The target is a two-component system response regulator from Maribacter.

Target sequence: MRTNKALNTIVVEDSETQRAIISKLADDNPNLNLLGVYKNGILALNGIRKSKVDLVLLDIEMPIVSGFDLLESLEKPPQIILISTKADYAFKAFDYDIIDYLQKPLDKARFTLAIDRAVSKQQDLIGIKEQKDFVYVTVNLQKKKVFLNTIKWIEALGDYIKLVTSEGNFLVLSTMKAFLNRMPENKFVRIHKSFIVNVSKVDNWSSSKVEIDGTKLPMSRLRKDELEKILIVN

Starting nanobody, numbered sequentially along the chain: QVQLQESGGGLVQAGGSLRLSCAASAAIFSIDVMGWYRQAPGKERAAAAAAFGGGNTVAADSVKGRFTISRDNAKNTVYLQMNSLKPEDTAVYYCAAAVFALGSRRYWGQGTQVTVSS

Predicted structure:
């Protein structure tokens, strides 16, 4: 299994000396890809908007402008590690999206452990974000937002498809093929001419059936390989 | 959604010790920081201690050296060992947790009373 663990990282620190120290630690860490070093939160926010940033190393003792409020408005906010001489600032983690805290003077071993955790967390965050994906469908002439992670399976019903979800069943005017094309890759698999399943909801499967929440759905022989490929590989 | 269950509060004489624990229900998200706040009579709720998933801990100045926070990530449980208790430590102690993936959402327990008699 190949993992892409290097985190696109920026440093925010108003002290020139401290920026150099933190940048050196970041450059020396093989799990980080240092994209930029900024002296204030305004410049950092502009940098985040220009590129995909996974991690912010933030010296909290500096900013008057609350970059945290702006970062929380982003659809995919970066992870934040606070760096400070004052331990009390660590309590900001209860008010903001902060995953770790490092006290100055920085220790390379502690820095490395914090980065290793951020790498592991990044994979979890990718999975969490995918669970919040949604699609708009038309149900009884009204648009309805349906979160993909609530969908258990999709069943063909003539000119309609039935979305079987944890929040109810919805009849949508669509074909199975057209609807599947709207789904993210490898999240939904057509197991039968009449059934598409959400791979993350599959409890058990055999050569001819897939079980979700106690319901057994038929699986055609030709489609078994597609499901197993996704369940085994990813 | 994170649900927090505190235990371990009670009445203790000055100089004594108590150990609070707080278990978080298993959410589908890792919990980034867990900690304790306290609210003394007539005062605002104030931070006491926090523990990050990576092992770093912090304690407020008012309890440094007397309170030790620890965390068991496998159990999603945080502990507060309170030693050398003083009447001024009398408060309702609230467990708190924050999860990065849910924005700046802070989750609270129901609180457990700690009373330190002189």
């Amino acid at each position: 299994m190949r993992t892409n663990k290097a985190l696109n990282t920026i440093v925010v620190e108003d002290s020139e000396t401290q920026r150099a120290i933190i940048s050196k630690l970041a450059d020396d860490n093989p799990n980080l890809n240092l994209l930029g070093v900024y002296k204030n939160g305004i410049l950092a926010l502009n940098g985040i908007r220009k590129s995909k940033v996974d991690l912010v190393l933030l010296d909290i003792e500096m900013p008057i402008v609350s970059g945290f409020d702006l970062l929380e408005s982003l659809e995919k906010p970066p992870q934040i590690i606070l760096i400070s001489t004052k331990a009390d600032y660590a309590f900001k983690a209860f008010d903001y999206d902060i995953i770790d805290y490092l006290q100055k003077p920085l220790d390379k071993a502690r820095f490395t452990l914090a980065i290793d955790r951020a790498v592991s967390k990044q994979q979890d965050l990718i999975g969490i974000k995918e669970q919040k994906d949604f699609v708009y469908v038309t149900v009884n002439l009204q648009k309805k937002k349906v979160f993909l992670n609530t969908i258990k399976w999709i069943e063909a019903l003539g000119d309609y498809i039935k979305l079987v979800t944890s929040e109810g069943n919805f009849l949508v005017l669509s074909t199975m093929k057209a609807f599947l094309n709207r789904m993210p890759e490898n999240k939904f698999v057509r197991i039968h001419k009449s059934f598409i399943v959400n791979v993350s909801k599959v409890d058990n499967w055999s050569s001819s059936k897939v079980e979700i929440d106690g319901t057994k759905l038929p699986m055609s022989r030709l489609r078994k390989d597609e499901l197993e490929k996704i369940l085994i590989v990813n | 959604q994170v649900q927090l269950q505190e235990s371990g509060g009670g009445l203790v004489q000055a100089g004594g010790s108590l150990r609070l624990s707080c278990a978080a229900s298993a959410a589908i998200f890792s919990i980034d920081v867990m900690g304790w706040y306290r609210q003394a009579p007539g005062k605002e709720r104030a931070a006491a201690a926090a523990a990050f998933g990576g092992g770093n801990t912090v304690a407020a100045d008012s309890v440094k050296g007397r309170f030790t926070i620890s965390r068991d990530n496998a159990k999603n449980t945080v502990y507060l060992q309170m030693n050398s208790l003083k009447p001024e430590d009398t408060a309702v102690y609230y467990c708190a947790a924050a999860v990065f993936a849910l924005g700046s959402r802070r989750y609270w327990g129901q609180g457990t009373q700690v009373t330190v008699s002189s």

All structures and binding effects here are computed predictions, so experiments might tell a different story.

Is the binder's double mutation Phe52Val and Gly55Lys, in CDR2, affinity-enhancing, affinity-reducing or affinity-neutral? Strongly affinity-reducing, by prediction. Phe52 lies against the target's Ala90, Ala93, Asp100 and Tyr101, while Gly55 has no lasting partner. The variant cannot be placed reliably on the target, so blaming the lost ring is only a guess. The starting design remains the incumbent, the best so far, on which each round builds.

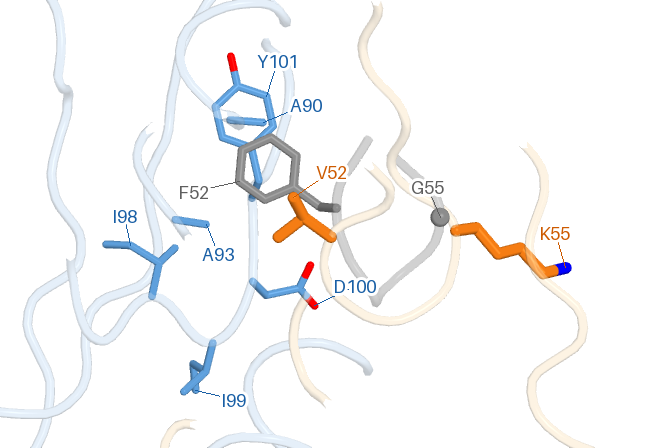
Phe52Val and Gly55Lys with target Ala90, Ala93 and Tyr101, showing old side chains in gray, new ones in orange and target residues in blue. Throughout, dashed lines are the polar contacts of just the one model drawn; some don't hold up in repeat predictions, and the text doesn't count them.

Do Ala50Leu and Asn56Ser, both in CDR2, reduce the binder's affinity? No, they are predicted to raise it. Ala50 touches target Phe91 and Phe94, whereas Leu50 touches only Phe91, perhaps covering that ring better. Ser56 keeps asparagine's hydrogen bonds to the target's Tyr101 backbone and Arg110. Neither mutation can take sole credit, and both enter the incumbent.

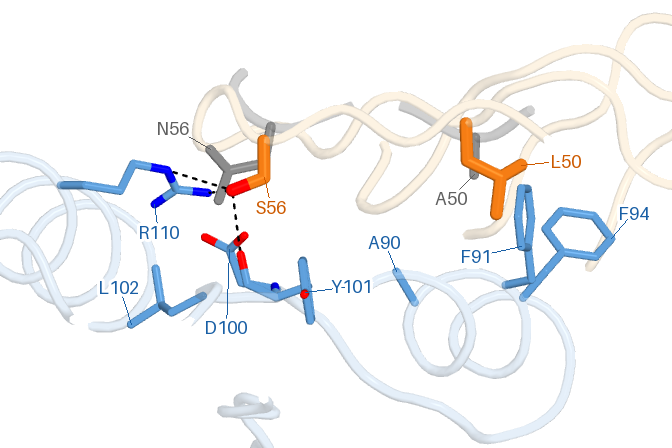
Ala50Leu and Asn56Ser with target Phe91, Phe94, Tyr101 and Arg110.

What is the impact of Ser30Lys in CDR1, together with Phe52Arg, on binding strength? Predicted strength decreases sharply. Ser30 only grazes target Arg117 and Lys121, which might repel a lysine, and arginine puts a charge into Phe52's partly nonpolar site. With no dependable model of this complex, both explanations are tentative.

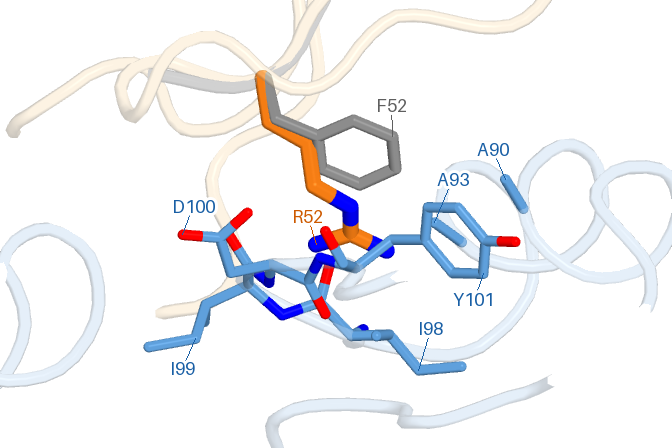
Phe52Arg laid onto the earlier design's pose, near target Ala90, Ala93 and Tyr101.

True or false: Gly54Arg in CDR2 would cost the binder some binding? True, a large loss is predicted. Gly54 sits at the edge of contact with target Asp100, Arg110 and Arg117. The new arginine presses against target Arg117, so both bulk and like charge may count against it.

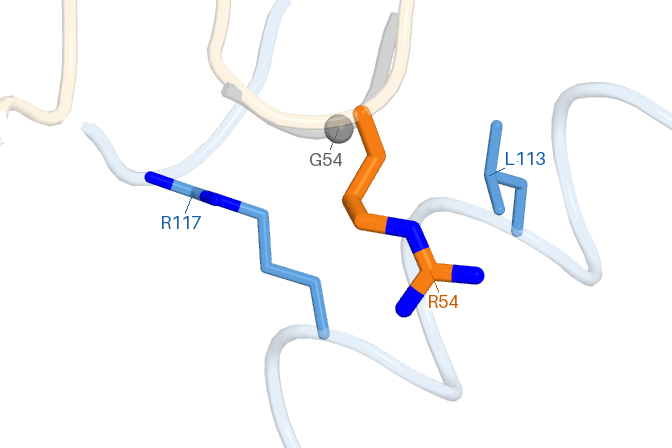
Gly54Arg near target Leu113 and Arg117, with the old binder laid onto the new pose.

Is binding better after Gly54Tyr and Ser56Ala, or not? Not better: it is predicted to be worse. Despite its size, Tyr54 merely brushes target Asp100 and Arg110. Ala56 lacks the hydroxyl that bonds to the target's Tyr101 backbone and Arg110, so the pair seems to give up polar contacts for little return.

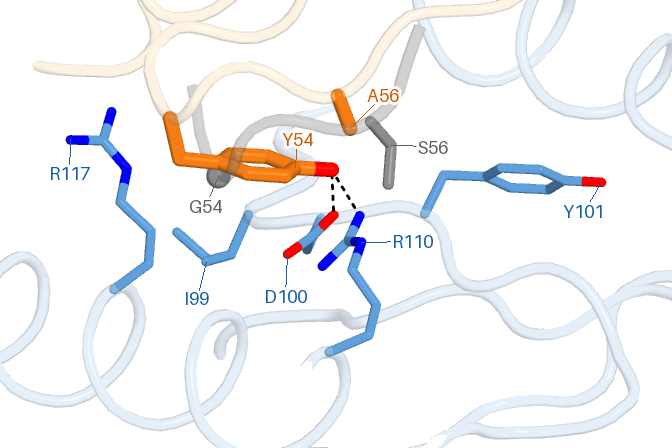
Gly54Tyr and Ser56Ala with target Asp100, Tyr101 and Arg110.

Does Gly54Ser help or hurt? It helps predicted binding. Where glycine makes only glancing contact, Ser54 forms backbone hydrogen bonds with target Asp100 and Arg110, adds a side-chain bond to Asp100 and rests against target Ala114. Binder Gly55 also gains a bond to that arginine as Ser56 loses one. A small hydroxyl apparently suits this charged patch, and Ser54 joins the incumbent.

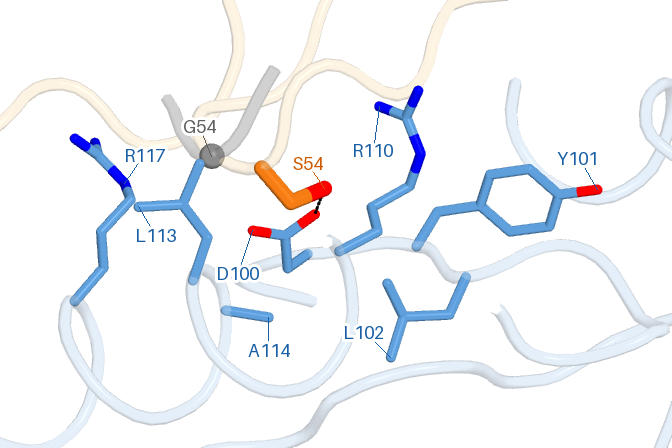
Gly54Ser among target Asp100, Arg110 and Ala114.

Are Gly53Tyr and Val58Ala, taken together in CDR2, affinity-enhancing, affinity-reducing or affinity-neutral? Affinity-reducing, as modelled. Tyr53 leans on target Arg117, which glycine hardly reaches, but neighbouring Ser54 loses its backbone bonds. Val58 covers target Ala87, Ala90 and Phe91, while Ala58 reaches only Phe91. This round cannot separate the two effects.

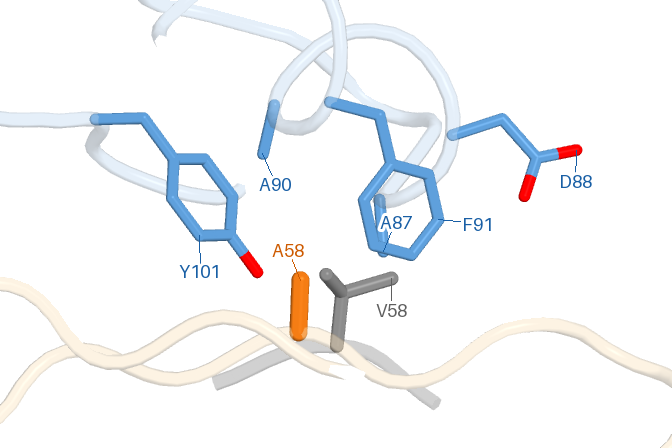
Val58Ala beside target Ala87, Ala90 and Phe91.

Does Val58Trp reduce the binder's affinity? Yes, the computed reduction is large, and no convincing binding arrangement emerges. Tryptophan is probably too bulky for the place valine occupies against target Ala87, Ala90 and Phe91.

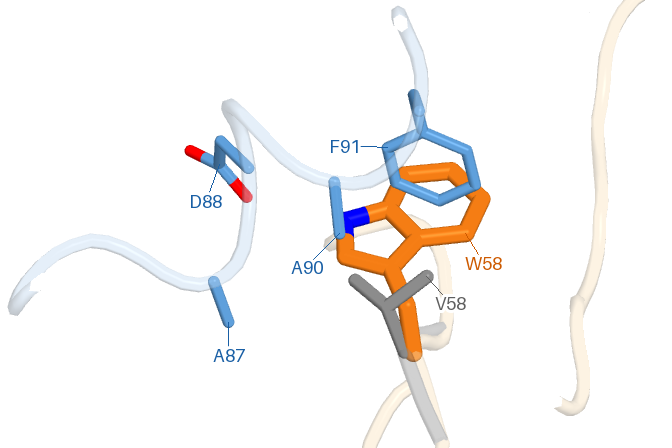
Val58Trp laid onto the earlier design's pose, beside target Ala87, Ala90 and Phe91.

How do Ser30Glu in CDR1 and Arg106Tyr in CDR3 affect binding strength? It is expected to decrease. Binder position 30 trades a backbone hydrogen bond with target Lys121 for a salt bridge to target Arg117. Tyr106 keeps arginine's hold on target Phe94, but loses target Asp95 and replaces the salt bridge to target Asp97 with a hydrogen bond. The losses may outweigh the new charge pair.

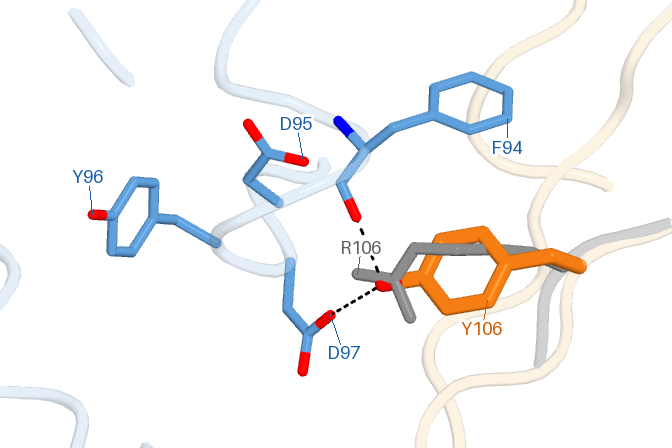
Arg106Tyr with target Phe94, Asp95 and Asp97.

True or false: Ser54Gly with Val58Asn would cost some binding? True, much of the predicted binding is lost. Returning to glycine removes Ser54's hydrogen bonds. Asn58 bonds to the backbone of target Ala87 but gives up valine's contact with target Phe91, plausibly a poor trade on a nonpolar surface. Either mutation could contribute.

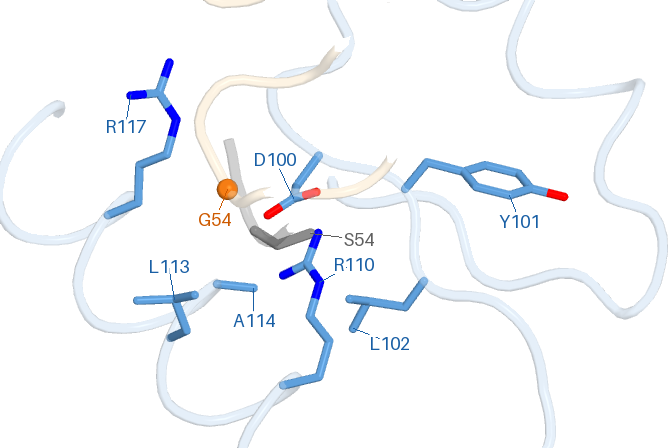
Ser54Gly among target Asp100, Arg110 and Ala114.

Is binding better after Val58Met, or not? It is worse in the prediction. Methionine meets the same target residues as valine, Ala87, Ala90 and Phe91, and binder Ala60 even gains contact with Phe91. The contacts do not explain the decline.

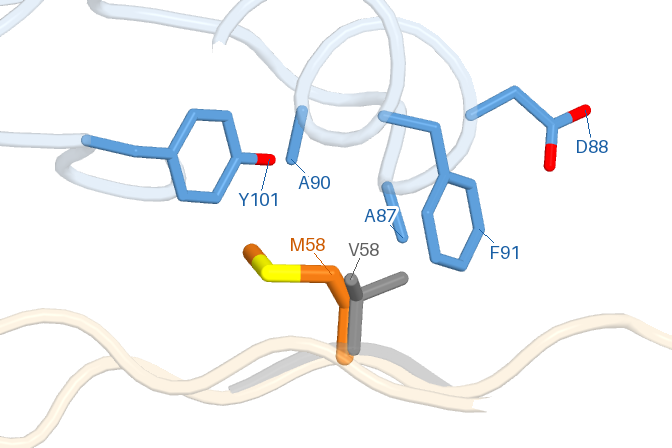
Val58Met beside target Ala87, Ala90 and Phe91.

Does Arg106Tyr alone help or hurt? It hurts modelled binding. Arg106 lies against target Phe94 and Asp95, hydrogen-bonds to both backbones and forms a salt bridge with target Asp97. Tyrosine retains only the Phe94 interactions, which suggests that this acidic stretch prefers a positive side chain with several hydrogen-bond donors.

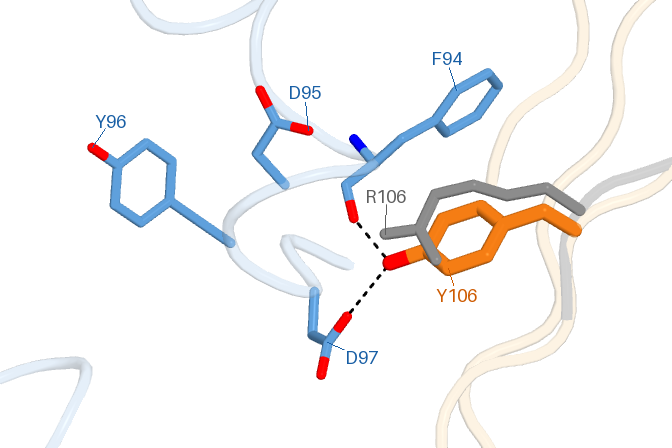
Arg106Tyr alongside target residues Phe94 to Asp97.

Is Phe52Val alone affinity-enhancing, affinity-reducing or affinity-neutral? Affinity-reducing, by a wide predicted margin. Valine still touches target Ala93 and Asp100 but no longer reaches Ala90 or Tyr101. Binder Ser54 and Gly55 also lose their backbone bonds to target Arg110, although the serine's side chain gains one. The ring seems both to fill its site and to steady the loop.

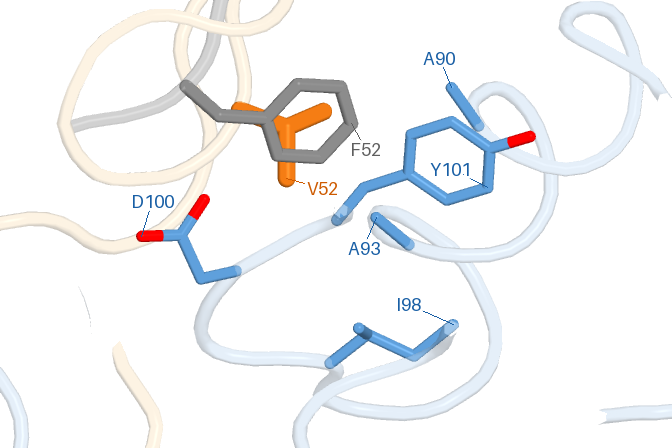
Phe52Val with target Ala90, Ala93, Asp100 and Tyr101.

Does Val33Ser in CDR1 reduce the binder's affinity? No, predicted affinity rises. Val33 sits against target Phe94, which serine only skims. Meanwhile binder Leu50 gains contact with that ring, binder Ala60 meets target Phe91, and binder Phe100 exchanges target Ile98 for Pro77. The smaller residue may let its neighbours settle closer. Ser33 is carried into the incumbent.

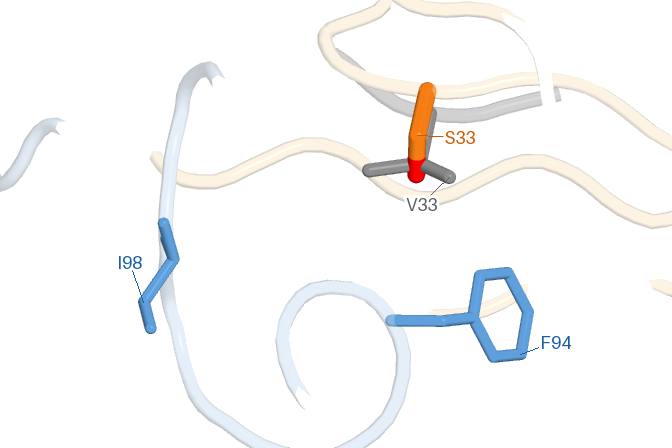
Val33Ser near target Phe94 and Ile98.

What does Gly103Gln in CDR3 do to binding strength? Computed strength is essentially unaffected. Neither residue keeps any contact with the target, so the added side chain probably faces solvent. The incumbent keeps glycine.

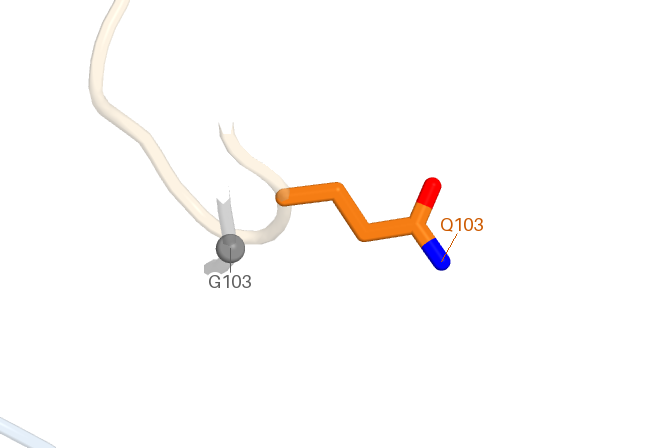
Gly103Gln, with no target residue close enough to be drawn.

True or false: Val58Ala alone would cost some binding? False, predicted binding is about the same. Alanine lets go of target Ala87 and Ala90 but keeps Phe91, which appears sufficient here. This points toward Gly53Tyr as the problem in the earlier pairing, though the binder has since gained Ser33. The incumbent keeps valine.

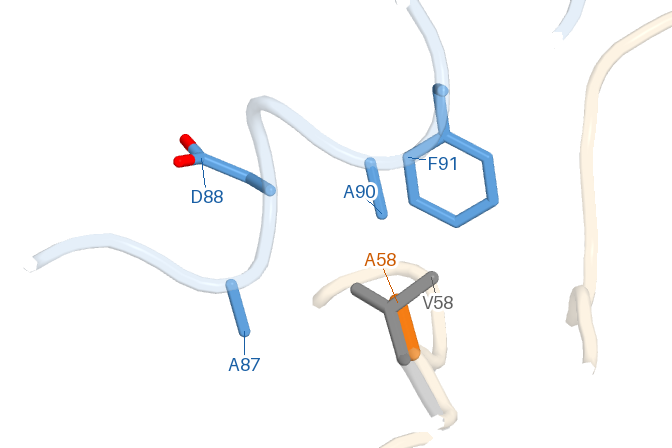
Val58Ala with target Ala87, Asp88, Ala90 and Phe91.

The best design carries Val33Ser, Ala50Leu, Gly54Ser and Asn56Ser, and is predicted to bind far better than the starting nanobody, with a confidently modelled interface.

Final sequence: QVQLQESGGGLVQAGGSLRLSCAASAAIFSIDSMGWYRQAPGKERAAAALAFGSGSTVAADSVKGRFTISRDNAKNTVYLQMNSLKPEDTAVYYCAAAVFALGSRRYWGQGTQVTVSS

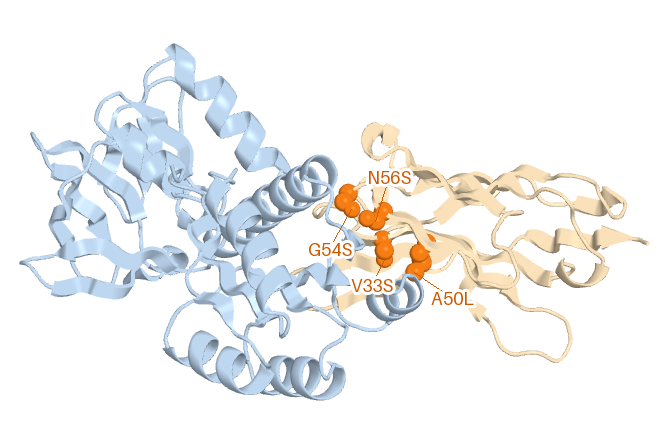
The whole final complex, with the target in pale blue, the binder in pale orange and the side chains that differ from the start as orange spheres.

Against this target, the predictions favor nonpolar cover for its helical residues Phe91 and Phe94. The binder's Ala47, Leu50, Val58 and Ala60 surround the first ring, while Tyr37, Leu50, Ala96, Ala98 and Trp108 meet the second. Binder position 58 does best with something small and nonpolar, valine or alanine, and position 33 does better with serine than valine despite making less direct contact.

They also favor an aromatic ring at binder position 52, spanning target Ala90 and Tyr101, and arginine at 106, facing target Asp95 and Asp97. Small hydrogen-bonding residues suit binder positions 54 and 56, beside target Asp100, Tyr101 and Arg110, though only Ser54 is tested on its own. The binder's Phe29, Asp32 and Phe100 add further contacts, but their preferences are untested.

The changes to avoid, by prediction, are shrinking Phe52, replacing Arg106 with tyrosine, putting arginine at 54 near the target's own arginines, and enlarging position 58 to methionine or tryptophan. Tyrosine at 53 or 54 is also suspect, on the weaker evidence of paired mutations.